Editing a nanobody against S-adenosylmethionine decarboxylase proenzyme

The target was S-adenosylmethionine decarboxylase proenzyme from a Euryarchaeota archaeon.

Target sequence: MSIGVHLVADLRGVSASKISKLPLMKEIMESAVKSGGLTKIRSHYHQFSPTGVSGVILLAESHLSFHTWPEYGFVALDIFTCGPTENAEAAFEYIIDKLSPVSVEYKKIERGAEFPRGVQKDKSQAAAAIS

Starting nanobody, numbered sequentially along the chain: QVQLQESGGGLVQAGGSLRLSCAASGIALNDADTAWYRQTPGKQRERIAIIERDGSIKYVDSVKGRFTISRDDAKNTMYLQMNSLIPEDTAVYYCNLRLAEDDRYTMFWGRGTQVTVSS

Modelled complex:
């Protein structure tokens, strides 16, 4: 049990054309957030010259971030969620499907392992008047 | 260097059978979770069968009873026997390995083999 899970991944052997330019990377990553059932709050992306993209998507559940190196066919990806782990895993699987890496190395790191996730803290019957 | 080579795909009439093979080098298959995925154009890759490291085998409902995953450790080769094929089985089939060491996972993918089922 933990406050959240941090999925950290290295994607290798990715076609440079898929990871070179901001519009395609934005489409893939925001679609991954939707596919995983994660809730986007705001995002920010940076296009490097001549190629390469970095981005971060702030989620209600924490974040997704990525950096691409088209010259190496490489993507560094992390997804942190305090919601269901399955949502981060679904987003991750979507990204793997779209980027079609030859190999992926990853870890799932529990954050705040001593604290319960999703524990209901207030069971008052009058909670309907509280926002 | 880990390499995966699928073979055995092709064109087959509905109701027919095919056997796919995935030869592995650079890793022993019995050290990893081993799986078959398939993908049709415009859809996400779907894992359809897996042999886990502990030997347990799982299938998705759409292939249960028709497909059989197996592994020959001496040949370091994984197989997918596909019987009673239907046009909906038309896809590129990929083999996949997942190695887990402590808290680190590594996945490898083959290049895929096309299976086409004509009606």
């Amino acid at each position: 049990m933990s406050i959240g899970v941090h999925l950290v991944a290295d994607l290798r052997g990715v076609s440079a054309s898929k990871i070179s330019k901001l519009p395609l990377m934005k489409e893939i990553m925001e679609s991954a957030v939707k596919s995983g059932g994660l809730t986007k709050i705001r995002s920010h992306y940076h296009q490097f010259s001549p190629t390469g993209v970095s981005g971060v998507i702030l989620l209600a559940e924490s974040h997704l971030s990525f950096h691409t190196w088209p010259e190496y066919g490489f993507v560094a990806l992390d997804i942190f969620t305090c919601g269901p782990t399955e949502n981060a895993e679904a987003a991750f699987e979507y990204i793997i499907d779209k980027l079609s890496p030859v190999s992926v190395e990853y870890k799932k790191i529990e954050r705040g392992a001593e604290f319960p996730r999703g524990v209901q803290k207030d069971k008052s019957q009058a909670a309907a008047a509280i926002s | 260097q880990v390499q995966l080579q699928e073979s055995g795909g092709g064109l087959v009439q509905a109701g027919g059978s095919l056997r796919l093979s995935c030869a592995a080098s650079g890793i022993a298959l019995n050290d990893a979770d081993t799986a078959w995925y398939r993908q049709t154009p415009g859809k996400q890759r779907e894992r359809i069968a897996i042999i886990e490291r502990d030997g347990s085998i799982k299938y998705v409902d759409s292939v249960k009873g028709r497909f059989t995953i197996s592994r020959d450790d001496a040949k370091n080769t994984m197989y997918l026997q596909m019987n009673s094929l239907i046009p909906e089985d038309t896809a590129v089939y990929y083999c996949n390995l997942r190695l887990a060491e402590d808290d680190r996972y590594t996945m490898f993918w083959g290049r895929g083999t096309q299976v086409t089922v004509s009606s």

All structures and outcomes here were predicted by computer, and none was tested by experiment.

The first mutant, R104→T in the binder's CDR3 loop, was expected to leave the complex about as strong as before. The arginine had rested against target E105 and K107 and formed a salt bridge with E105. Threonine touched the same residues without the bridge, which suggested that this charge pair was dispensable. The starting design remained the incumbent, the best design so far.

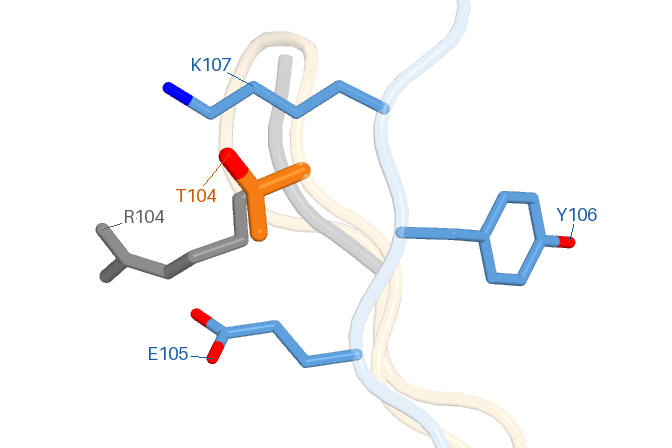
R104→T beside target E105, Y106 and K107, with the old side chain in gray, the new one in orange and target residues in blue. These views use one predicted model apiece and draw its polar contacts as dashes; the text follows the consensus of the predictions, so the two can differ.

After D103→W, the predicted affinity for the target was far lower. The small, acidic CDR3 residue had sat against target K107, and with tryptophan there the binder could no longer be placed reliably. A bulky neutral ring was probably a poor substitute for a negative charge beside that lysine.

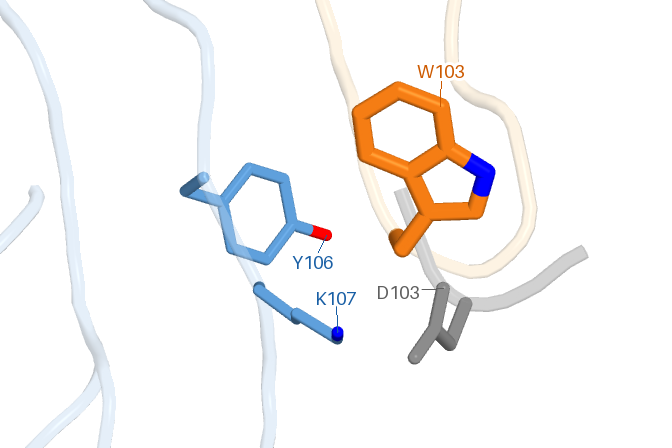
D103→W with target Y106 and K107.

For Y105→A, also in CDR3, predicted binding held steady, and the incumbent stayed. Alanine kept the backbone hydrogen bond and packing with target Y106 but lost the tyrosine's contact with target K108. Meanwhile, binder D103 gained a salt bridge to target K107, which may have offset the loss.

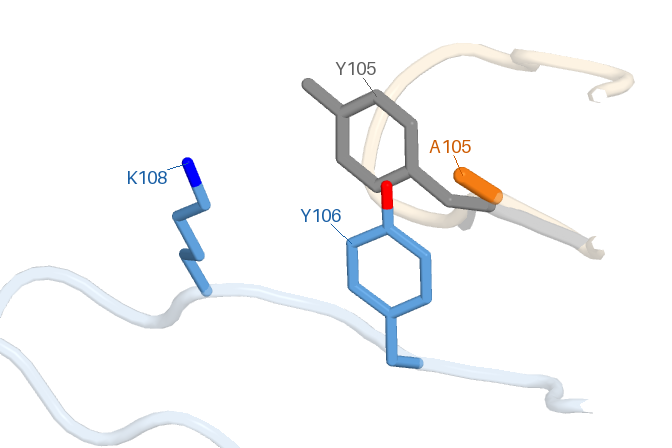
Y105→A with target Y106 and K108.

With Y105→P, the complex was predicted to be far looser than the incumbent's, and no dependable binding position emerged. The tyrosine's backbone had hydrogen-bonded to that of target Y106, on a strand. Proline lacks an amide hydrogen and restricts backbone shape, so it probably disrupted this pairing.

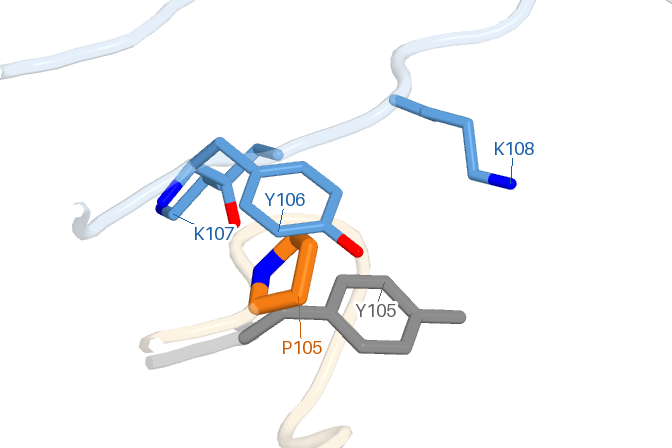
Y105→P laid onto the earlier design's pose, with target Y106, K107 and K108.

Y105→L appeared detrimental to predicted binding. Leucine preserved the backbone bond and packing with target Y106 but did not reach target K108, and binder R98 lost its hydrogen bond to target Y106. Since alanine had given up the K108 contact harmlessly, leucine's branched shape or the change at R98 seemed a likelier cause.

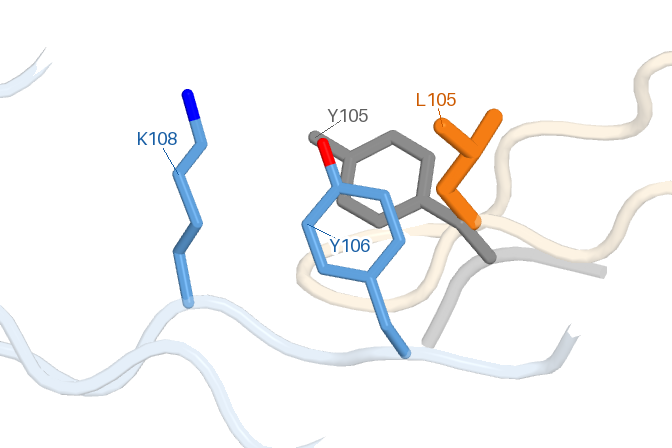
Y105→L with target Y106 and K108.

The CDR3 edit T106→L was expected to strengthen the complex, and this mutant became the incumbent. Threonine had only grazed target V104 and E105, whereas leucine settled against E105, plausibly because its longer nonpolar side chain could cover the glutamate's carbon stem.

Other contacts moved too, and may have contributed. Binder R98 traded its hydrogen bond to target Y106 for a salt bridge with target E93, on a helix. In the binder's framework, Q44 picked up target K98, while R45 met target S100 and lost its backbone hydrogen bond to target D97.

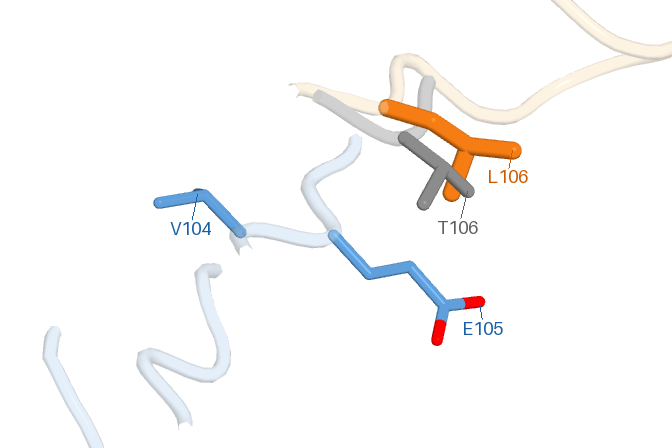
T106→L with target V104 and E105.

After R104→I, computed affinity was about the same as the new incumbent's, and the edit was not kept. Like threonine, isoleucine lay against target E105 and K107 without the salt bridge. A modest side chain that maintained this packing seemed to be enough.

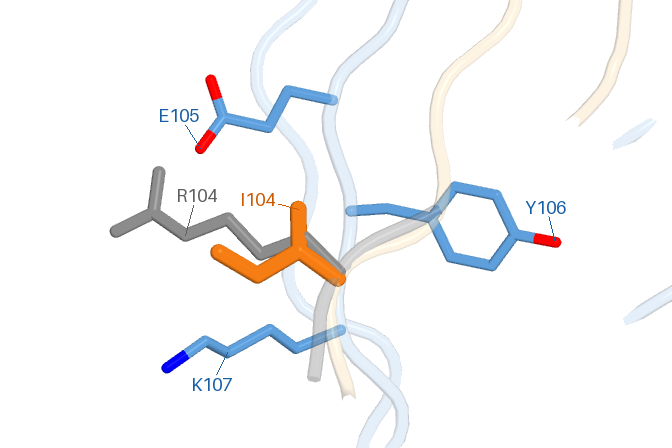
R104→I with target E105, Y106 and K107.

For R104→W, predicted binding was much lower. Tryptophan still touched target E105 and K107 and also reached target V8 and Y106. It lost the salt bridge, but so had the tolerated threonine and isoleucine. Farther away, binder R98 lost its bridge to target E93, and framework contacts slid from target K98 and S100 toward Y94 and D97. The large ring may have won its extra contacts by nudging the rest of the binder out of place.

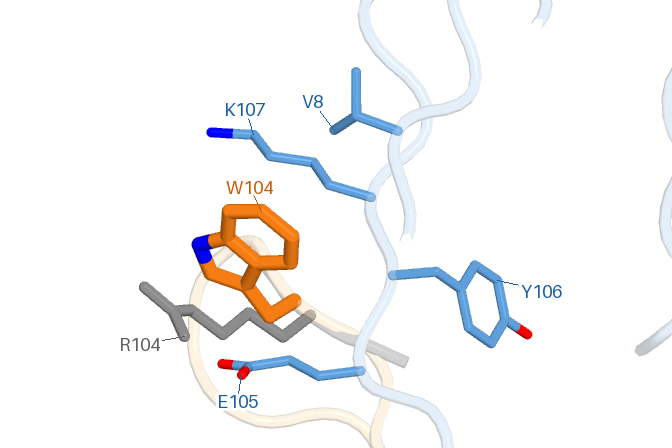
R104→W with target V8, E105, Y106 and K107.

L29→I appeared beneficial to predicted binding and joined T106→L in the incumbent. Neither side chain at this CDR1 position made lasting contact with the target, so direct contacts did not explain the gain. Binder R45 did acquire a hydrogen bond to the backbone of target P101, perhaps through a subtle change in how the nanobody sat.

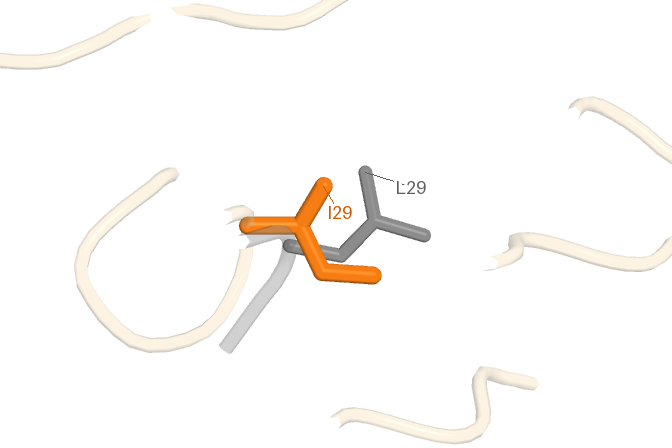
L29→I, with no target residue close enough to be drawn.

The complex bearing Y105→S was predicted to be much looser than the incumbent's. Serine held on to target Y106, backbone bond included, and lost target K108. Alanine had done the same without penalty, so these contacts did not account for the drop. Serine's polarity or the changed background could have mattered.

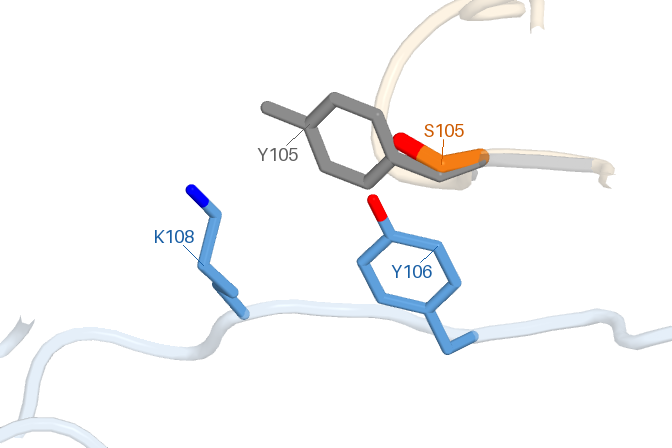
Y105→S with target Y106 and K108.

Y105→F was expected to leave the complex essentially unchanged, and the incumbent kept its tyrosine. Phenylalanine reproduced the backbone bond to target Y106 and the packing against target Y106 and K108. The ring apparently did that job without needing a hydroxyl.

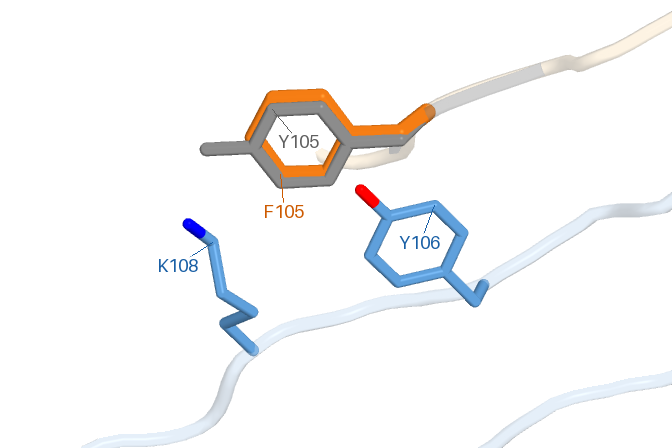
Y105→F with target Y106 and K108.

After F108→N in CDR3, modelled affinity was far lower. Asparagine still touched target S103, as phenylalanine had, but the binder shifted. New contacts formed along the target strand, including a backbone bond from binder D103 to target K108, while binder Q44 lost target D97 and K98 and binder R45 lost target S100. The aromatic ring may have held the binder in an orientation that a small polar amide could not support.

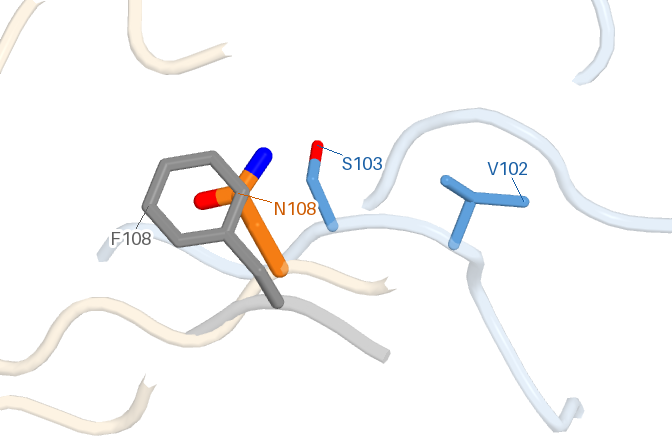
F108→N with target V102 and S103.

For D103→F, predicted binding fell sharply. In this incumbent the aspartate formed a salt bridge with target K107. Phenylalanine had no charge to offer the lysine, and the mutant's position on the target became uncertain, echoing the tryptophan result.

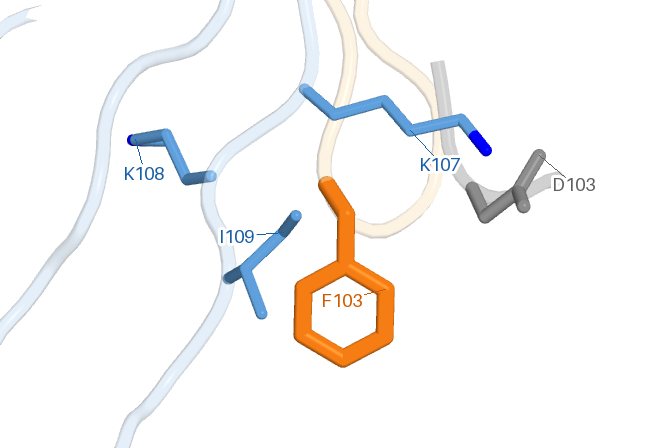
D103→F laid onto the earlier design's pose, with target K107, K108 and I109.

Y105→L, now tried alongside L29→I + T106→L, again gave a complex predicted to be looser than the incumbent's. The backbone bond and packing with target Y106 survived, and the contact with target K108 vanished. In both backgrounds, a nonpolar side chain was apparently no guarantee of a good fit here.

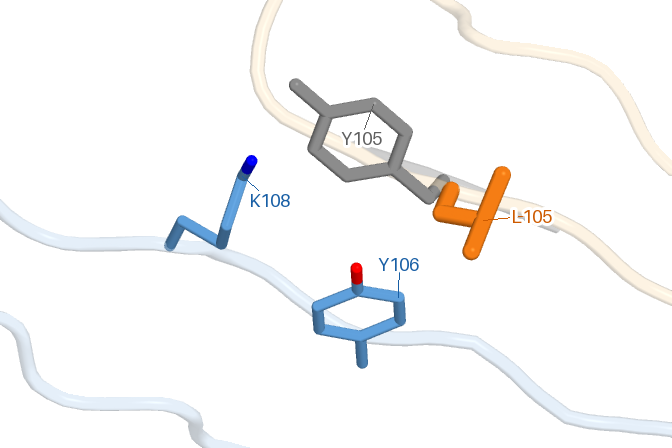
Y105→L with target Y106 and K108.

D103→Y appeared strongly detrimental to predicted binding. It removed the acid that paired with target K107 and left no trustworthy binding arrangement, despite tyrosine's polar hydroxyl. Every replacement tried here both removed the charge and added an aromatic ring, so those effects could not be separated.

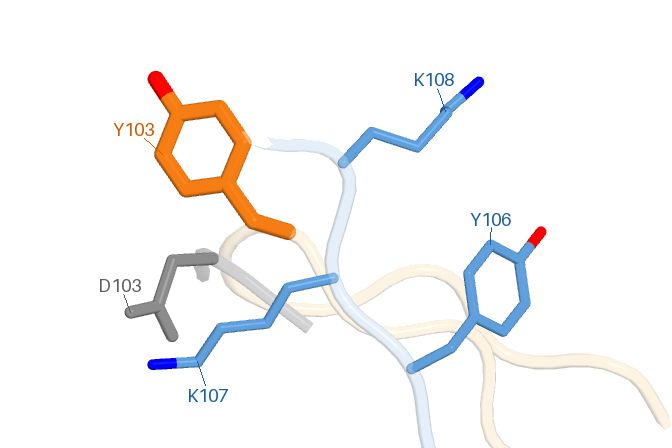
D103→Y laid onto the earlier design's pose, with target Y106, K107 and K108.

The CDR3 edit M107→I was expected to make little difference to the complex and was not carried forward. Isoleucine retained the backbone bond to target V104 and the packing against target V104 and Y106. It lacked methionine's reach to target I96, and binder W109 lost touch with target V104, but a shorter nonpolar side chain seemed adequate for this hydrophobic patch.

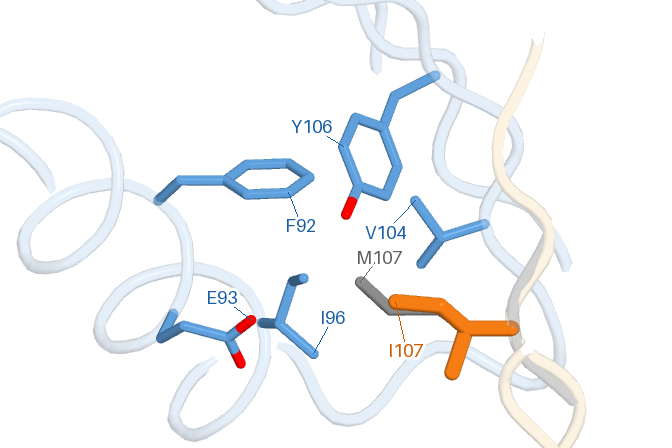
M107→I with target F92, E93, I96, V104 and Y106.

The best design overall carried L29→I + T106→L. It was predicted to bind far better than the starting nanobody, with a confidently modelled interface.

Final sequence: QVQLQESGGGLVQAGGSLRLSCAASGIAINDADTAWYRQTPGKQRERIAIIERDGSIKYVDSVKGRFTISRDDAKNTMYLQMNSLIPEDTAVYYCNLRLAEDDRYLMFWGRGTQVTVSS

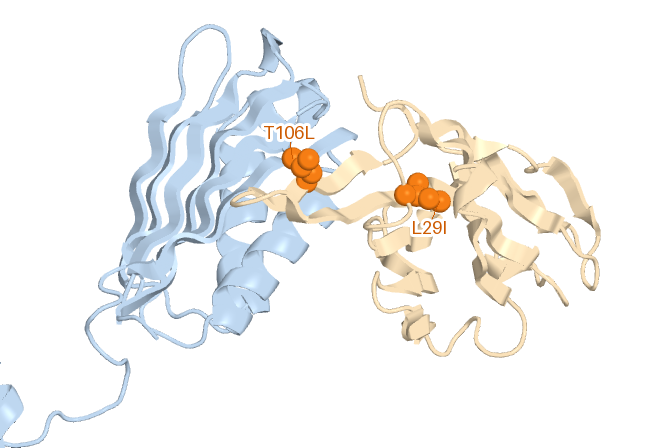
The whole final complex, with the target in pale blue, the binder in pale orange and the side chains from L29→I + T106→L as orange spheres.

The predictions favored a binder that paired with the target's strand, through backbone hydrogen bonds from binder Y105, M107 and W109 to target Y106, V104 and V102, respectively. Binder R98 and D103 added salt bridges to target E93 and K107, while framework Q44 and R45 met the neighboring helix and loop. Leucine was preferred over threonine at binder position 106, and isoleucine over leucine at 29, away from the interface.

Elsewhere on the binder, the predictions favored aspartate at 103 and phenylalanine at 108. They accepted arginine, threonine or isoleucine at 104, nonpolar methionine or isoleucine at 107, and tyrosine or phenylalanine at 105, where alanine was also tolerated in the starting design. They argued against aromatic rings at 103, tryptophan at 104, asparagine at 108, and proline, serine or leucine at 105.